The target is acetone carboxylase from Actinomycetes, possibly a single domain of it.

Target sequence: MVEELAVQCSAKGCRAAAAWALEWNNPKLHAPDYRKTWLACDQHRETLGTFLELRGFLREVTEFHPTP

Starting nanobody, numbered sequentially along the chain: QVKLQESGGGLVQPGGSLRLSCASSVPVFTFGYLGWYRQAPGKQRELVAGIDSGRRTLYADSVKGRFTISRDDAKNTVFLQMNSLTTEDTAVYYCNAATMKNDRMDEYWGQGTQVTVSS

Backbone model:
């Protein structure tokens, strides 16, 4: 039996629980109001955020609290 | 296998300059992001500077105006020019590269190069 864990960090190979949500948009691919979400653990919040911000993709960073 | 190798660290006096290099085993244009982080003893690793494939840059507030990141795609190398160094810049400096694959971030790190600012 496998439970789907949709709340893991978006860094490849990271299995840590997410604590942050990074909302982003690639202007060359997405409509201006479209949003994608990366989830980040505390360890990867800065590197995931910097990756998105430098490319002009980052729109919002919020605390993420997974629901039971 | 992606390998990143830093060089150019060393001992320098306050007010001095160093130029760090990071050589990549694969073409650097394949990464969406290249950057430098640093970690001083007993402190968390922190962003220093980043550069994307379109050459937009980002700097930590503590290094703005003193440090410059650049890249040379022909040499597969990213650089960090560090000027007006202070003892607070003493740290191990790490090269970081990242790309997006399958809707996740793949990232790679070098082993680090020591920078020591001391009179």
């Amino acid at each position: 039996m496998v439970e789907e864990l949709a709340v893991q960090c978006s860094a490849k190979g990271c299995r840590a629980a997410a604590a942050w949500a990074l909302e982003w948009n690639n202007p060359k691919l997405h409509a201006p109001d479209y949003r994608k979400t990366w989830l980040a653990c505390d360890q990867h919040r800065e590197t995931l955020g910097t990756f998105l911000e430098l490319r002009g993709f980052l729109r919002e960073v919020t605390e993420f609290h997974p629901t039971p | 296998q992606v390998k990143l190798q830093e060089s150019g660290g060393g001992l320098v006096q306050p007010g001095g300059s160093l130029r760090l290099s990071c050589a990549s085993s694969v073409p650097v244009f394949t990464f969406g992001y290249l950057g430098w982080y640093r970690q001083a003893p007993g402190k968390q690793r922190e962003l220093v500077a980043g550069i994307d494939s379109g050459r937009r840059t980002l700097y930590a507030d503590s290094v703005k105006g003193r440090f410059t990141i650049s890249r040379d795609d022909a040499k597969n190398t990213v650089f960090l020019q560090m000027n007006s160094l202070t003892t607070e810049d003493t740290a191990v400096y790490y090269c970081n590269a990242a790309t997006m694959k399958n809707d996740r971030m793949d990232e790679y790190w070098g082993q680090g190069t020591q920078v020591t600012v001391s009179s």

All structures and outcomes here are computed predictions, not measurements.

## Candidate 1: positions 32, 52 and 99

The binder swaps G32→V in CDR1, D52→S in CDR2 and T99→V in CDR3 together rank lower than the starting design, our first reference. Originally, G32 grazes target F51 and R55, D52 rests against L54, and T99 brushes F51. The model cannot place the altered nanobody with confidence, so contacts cannot identify the cause.

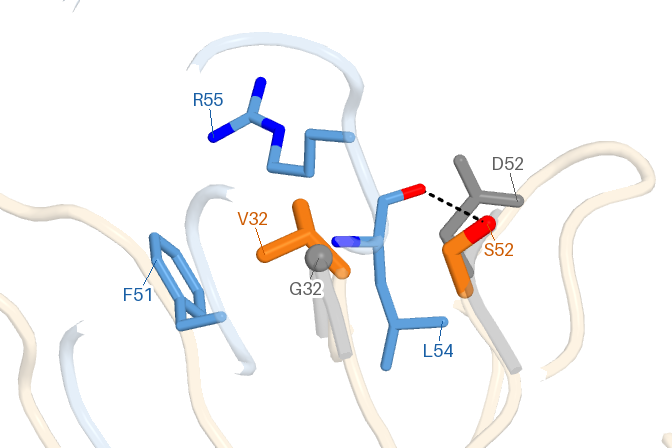
G32→V and D52→S near target F51, L54 and R55, with old side chains in gray, new ones in orange and target residues in blue. Only one of the repeated predictions is pictured each time, with dashes for its possible hydrogen bonds; the text counts only contacts that most of the models share.

## Candidate 2: position 99

T99→V alone leaves the ranking about level. Valine replaces threonine's hydroxyl with a methyl group and, like threonine, only skims target F51. The starting design remains the reference.

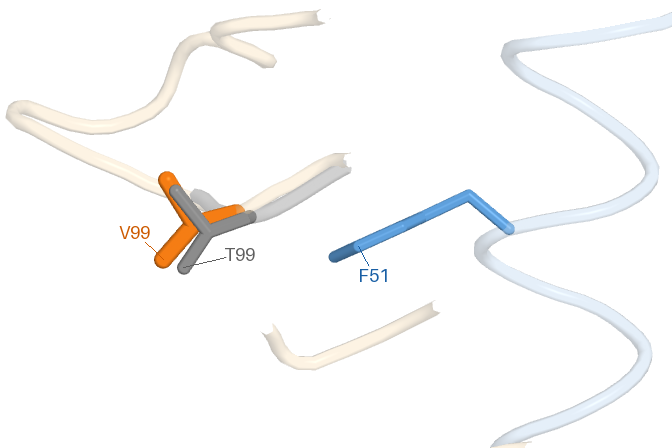
T99→V beside target F51.

## Candidate 3: positions 33, 100 and 106

With Y33→V in CDR1 and M100→E and D106→E in CDR3, the candidate ranks far higher and becomes the reference. Y33 lies against target T50, F51 and L54, whereas valine meets F51, L54 and R55. E100 keeps methionine's contacts with target W38 and F51 but loses W24, and the longer E106 preserves the salt bridge to target K12.

Elsewhere, binder L58 reaches target E53, D103 adds a hydrogen bond to W38, and R104 settles against K12. No single swap can be credited.

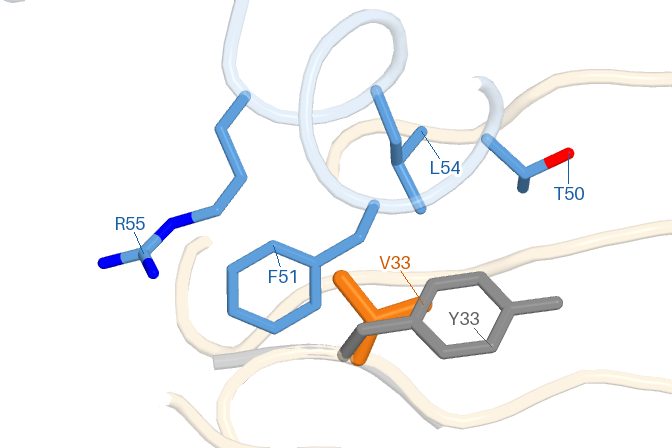
Y33→V among target T50, F51, L54 and R55.

## Candidate 4: position 50

G50→R in CDR2 makes binding less likely, by the model, and is dropped. Glycine scarcely reaches target L54, while arginine hydrogen-bonds to target T50 and the T47 backbone. Although binder Y37 gains a hydrogen bond to target E46, framework L47 loses its backbone bond to E46 and its packing against E46 and T50. The long side chain may disturb how the framework sits on this helix.

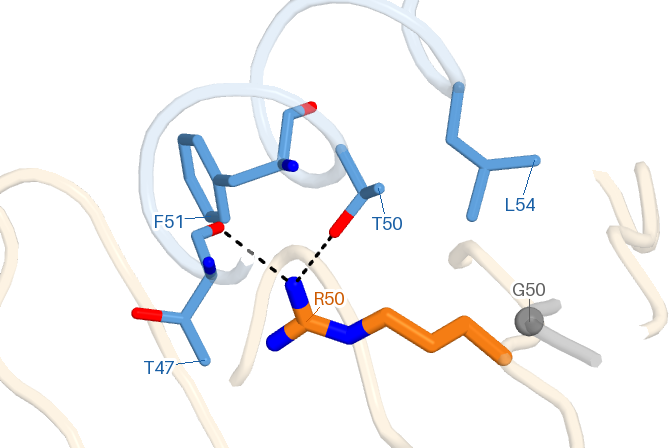
G50→R with target T47, T50, F51 and L54.

## Candidate 5: position 105

The CDR3 swap M105→N ranks far lower. Methionine nestles among target W38, T47, L48 and F51, while its backbone hydrogen-bonds to those of S10 and K12. Asparagine keeps the backbone bonds but loses T47 and F51, and binder D103 gives up a hydrogen bond to W38. A short, polar amide probably fills this largely hydrophobic site poorly, and M105 stays.

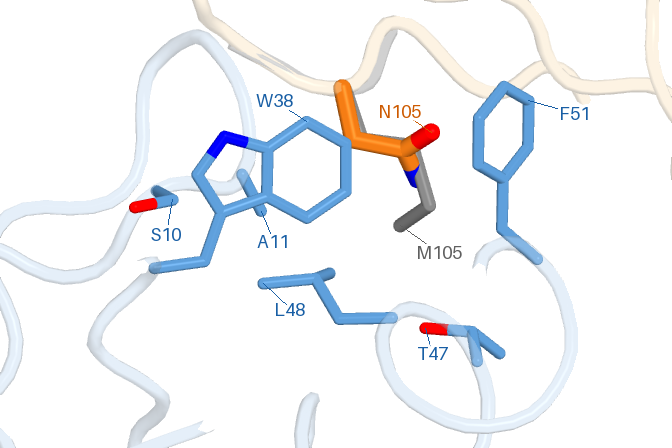
M105→N amid target S10, A11, W38, T47, L48 and F51.

## Candidate 6: position 51

I51→L in CDR2 makes no appreciable difference to the ranking and is not kept. Both hydrophobic isomers have only marginal contact with target L54, and binder L58 loses target E53 at no evident cost.

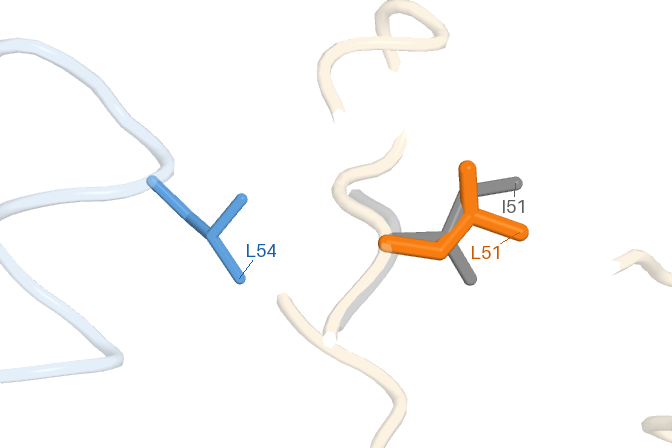
I51→L near target L54.

## Candidate 7: position 107

After E107→Q in CDR3, binding is about as likely as before, by the model. Glutamate hydrogen-bonds to target H44 and T47, which the neutral glutamine merely brushes. Those bonds appear dispensable, and the reference is unchanged.

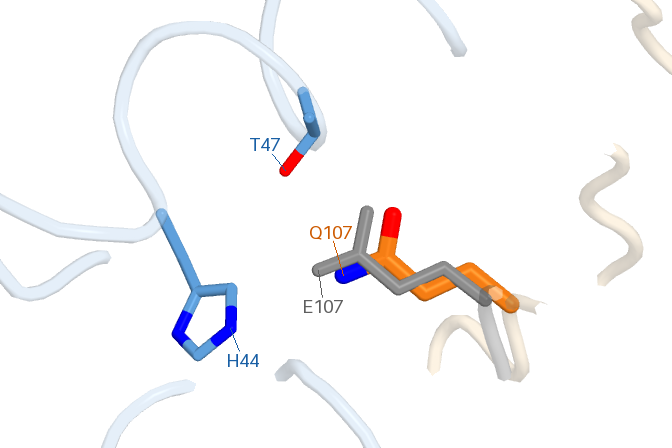
E107→Q beside target H44 and T47.

## Candidate 8: positions 56, 105 and 107

Combining R56→M in CDR2 with M105→V and E107→Y gives a much lower rank. M56 loses arginine's hydrogen bond to the backbone of target L54, and the shorter V105 no longer reaches target T47. Y107 packs against target A11, H44, T47 and L48 and bonds to the backbones of the last two, yet the set is rejected. Shortening residue 105 is a plausible cause, though it is not isolated here.

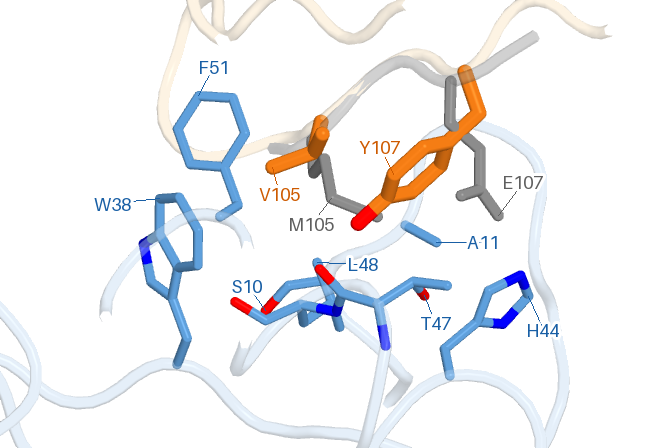
M105→V and E107→Y with target S10, A11, W38, H44, T47, L48 and F51.

## Candidate 9: positions 32, 99 and 107

G32→D, T99→V and E107→Q together rank higher, and all three enter the reference. Where glycine hardly meets target F51, aspartate packs against F51 and R55 and forms a salt bridge with the arginine. V99 still skims F51, and Q107 again gives up the hydrogen bonds to H44 and T47. Since those two swaps were neutral individually, D32 is the likeliest source of the gain, although it is never tested alone.

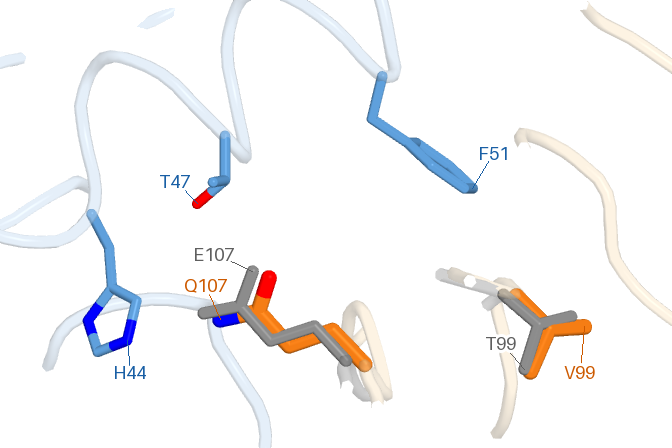
E107→Q and T99→V near target H44, T47 and F51.

## Candidate 10: position 30

The ranking holds steady with T30→S in CDR1. Neither residue makes lasting contact with the target, which probably explains why the lost methyl group matters so little. T30 stays.

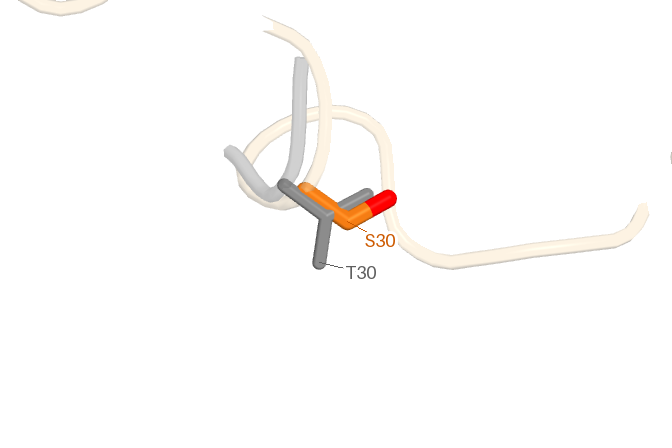
T30→S, with no target residue close enough to be drawn.

## Candidate 11: positions 32, 51 and 107

The model finds binding far less likely with D32→G, I51→D and Q107→D, so none is kept. Glycine forfeits the packing against target F51 and R55 and the salt bridge to R55. D51 and D107 remain peripheral, near target L54 and T47 respectively. The drop fits a useful role for D32, but putting a charge in place of hydrophobic I51 could also unsettle the nanobody itself.

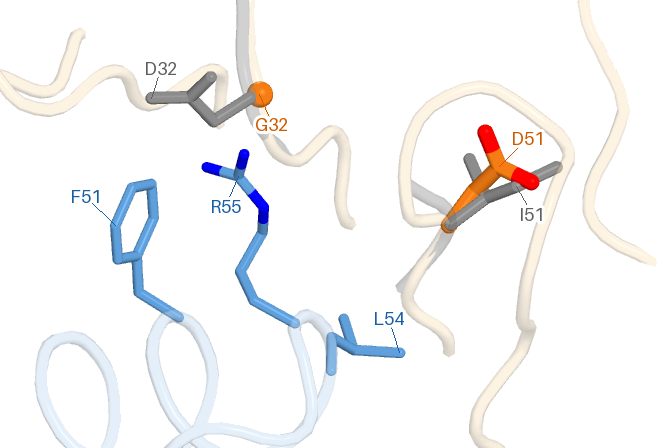
D32→G and I51→D near target F51, L54 and R55.

## Candidate 12: positions 33, 105 and 106

V33→A, M105→F and E106→Y rank well below the reference and are discarded. Alanine retains target F51 but falls short of L54 and R55. F105 keeps methionine's contacts and adds A11, while Y106 lies against target K12 without a salt bridge. Neighboring binder residues D103 and R104 lose hydrogen bonds to W38 and the C9 backbone, respectively. Lost packing, lost charge pairing and a crowded CDR3 could each contribute.

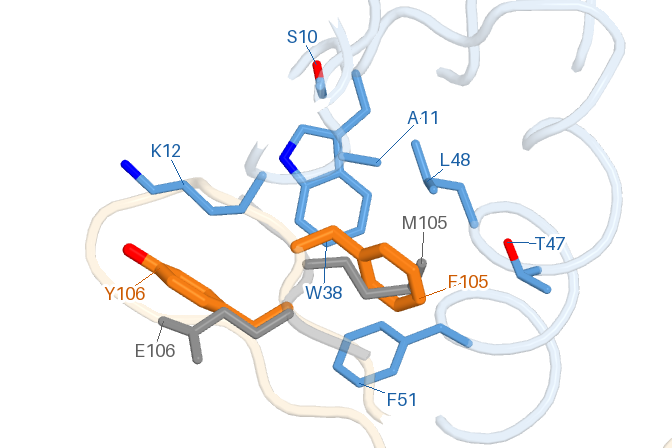
M105→F and E106→Y with target S10, A11, K12, W38, T47, L48 and F51.

## Candidate 13: position 33

V33→F ranks on a par with the reference, which keeps valine. The ring trades target R55 for T50 while still covering F51 and L54. This hydrophobic patch on the helix seems to accept either shape, so the gain in candidate 3 is hard to explain by a smaller residue 33 alone.

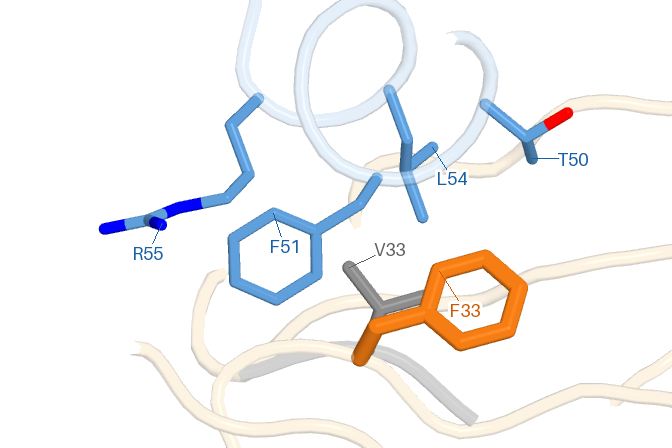
V33→F against target T50, F51, L54 and R55.

## Candidate 14: position 103

A large fall in rank follows D103→F in CDR3. Aspartate forms a salt bridge with target K36 and hydrogen-bonds to W38 through both side chain and backbone. Phenylalanine retains only the backbone bond. This target strand appears to need a polar, preferably acidic partner, and D103 stays.

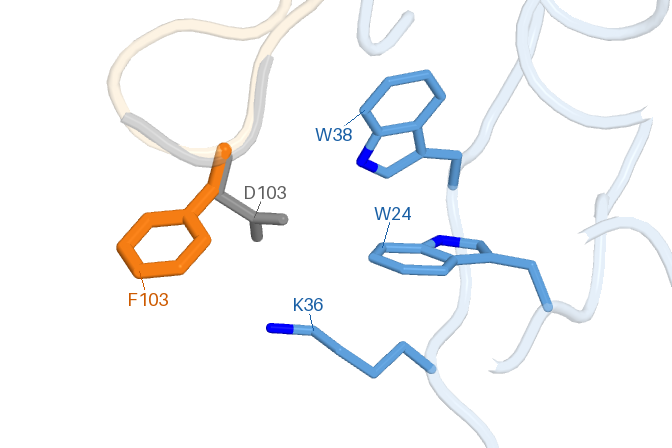
D103→F near target W24, K36 and W38.

## Candidate 15: positions 33, 98 and 106

With V33→L, A98→P and E106→Q, binding is much less likely, by the model, and the reference stands. Beforehand, V33 and the CDR3 residue A98 both touch target F51, and E106 pairs with K12. No reliable binding arrangement emerges for the candidate. Proline might distort the base of CDR3, and glutamine lacks the charge for a salt bridge, but there are no contacts to confirm either idea.

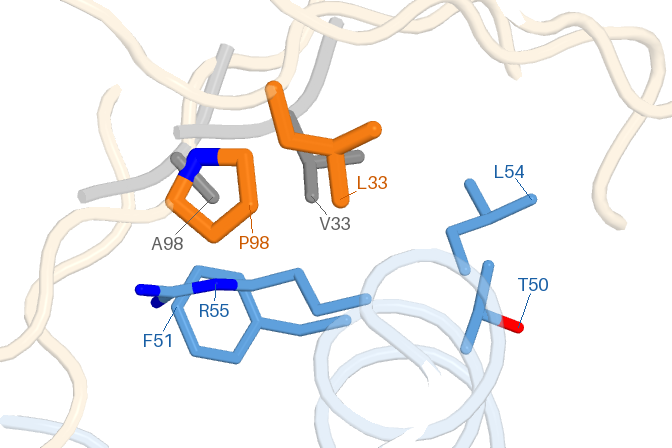
V33→L and A98→P near target T50, F51, L54 and R55.

## Candidate 16: position 52

On its own, D52→S ranks higher and is carried forward. Serine rests against target L54 as aspartate did, and binder L58 now packs there too. A small, neutral residue may suit the leucine's nonpolar surface better than a carboxylate does. In hindsight, suspicion in candidate 1 falls on G32→V, although the surrounding sequence has since changed.

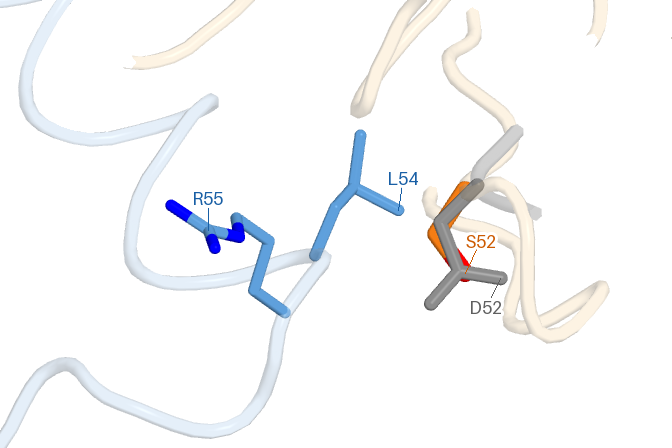
D52→S beside target L54 and R55.

## Candidate 17: positions 50, 51 and 57

Three CDR2 swaps, G50→K, I51→L and T57→I, lower the rank and are set aside. Unlike glycine, lysine hydrogen-bonds to target T50 and packs against L54, while residues 51 and 57 still only graze L54. Binder L47 loses its backbone bond to E46 and its contact with T50, and R56 loses its bond to the L54 backbone. The resemblance to G50→R suggests that a long, basic residue is again the problem.

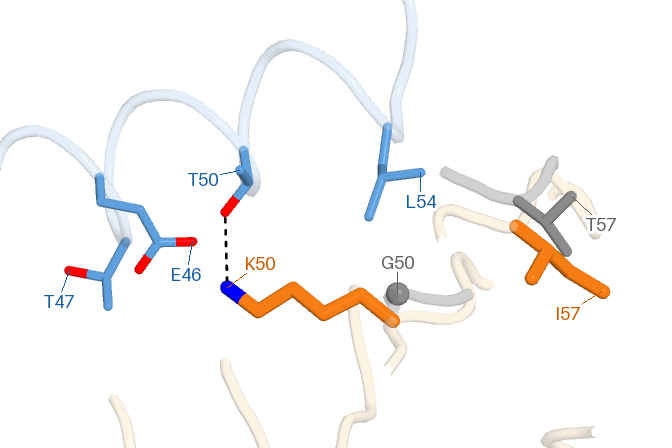
G50→K and T57→I with target E46, T47, T50 and L54.

## Candidate 18: positions 33, 104 and 107

V33→D, joined by R104→N and Q107→L in CDR3, ranks far lower and is not adopted. D33 keeps contact with target F51 and L54 and forms a salt bridge to R55, but binder E100 loses its own bridge to that arginine, and A98 loses F51. N104 largely gives up arginine's packing against target S10 and K12, while L107 sits closer to H44 and T47 than glutamine did. Charge on the hydrophobic patch and the shorter residue 104 are both possible causes.

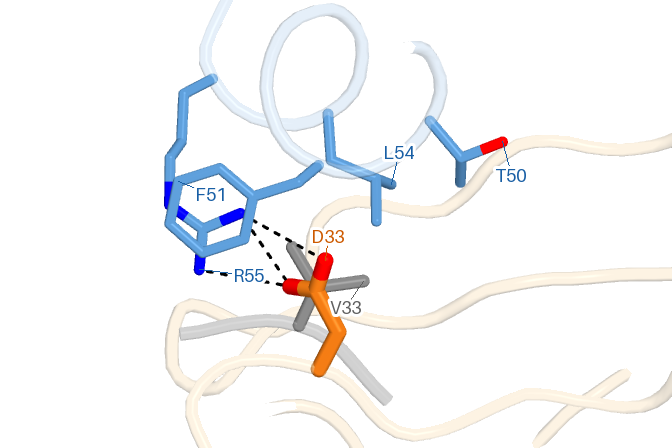
V33→D among target T50, F51, L54 and R55.

## What the predictions favor

The best design is candidate 16, which ranks far above the start and has a confidently predicted interface. It carries G32→D, Y33→V, D52→S, T99→V, M100→E, D106→E and E107→Q.

Final sequence: QVKLQESGGGLVQPGGSLRLSCASSVPVFTFDVLGWYRQAPGKQRELVAGISSGRRTLYADSVKGRFTISRDDAKNTVFLQMNSLTTEDTAVYYCNAAVEKNDRMEQYWGQGTQVTVSS

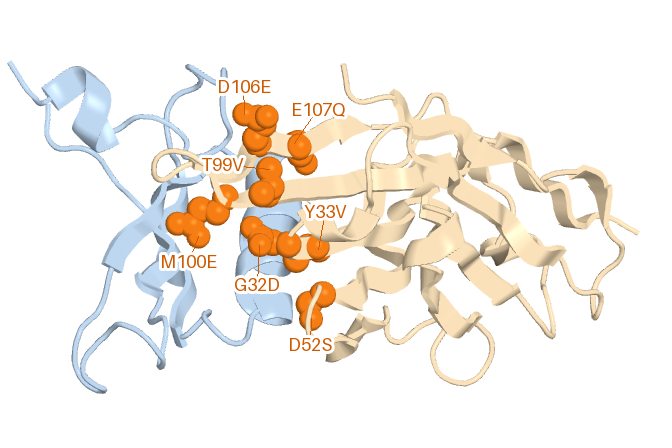
The final complex, with the target in pale blue, the binder in pale orange and side chains that differ from the start as orange spheres.

The predictions favor a hydrophobic center bordered by acidic residues. Binder M105 fills the site formed by target W38, T47, L48 and F51, with its backbone bonded to S10 and K12. Around it, D103 pairs with target K36, E106 with K12 and E100 with R55, while R104 packs against S10 and K12. The single swaps support M105 and D103 most directly.

Along the target helix, the model prefers valine or phenylalanine at binder position 33, against F51 and L54, and serine over aspartate at 52. Aspartate also looks useful at 32, where it packs against F51 and R55, although the final model lacks its salt bridge. Glycine at 50 appears to leave room for framework L47 to meet target E46 and T50. Binder positions 30, 51, 99 and 107 tolerate conservative swaps.

The changes to avoid, by these predictions, are a short polar residue at 105, an aromatic ring in place of the acid at 103, and a long basic side chain at 50, even when it brings new hydrogen bonds.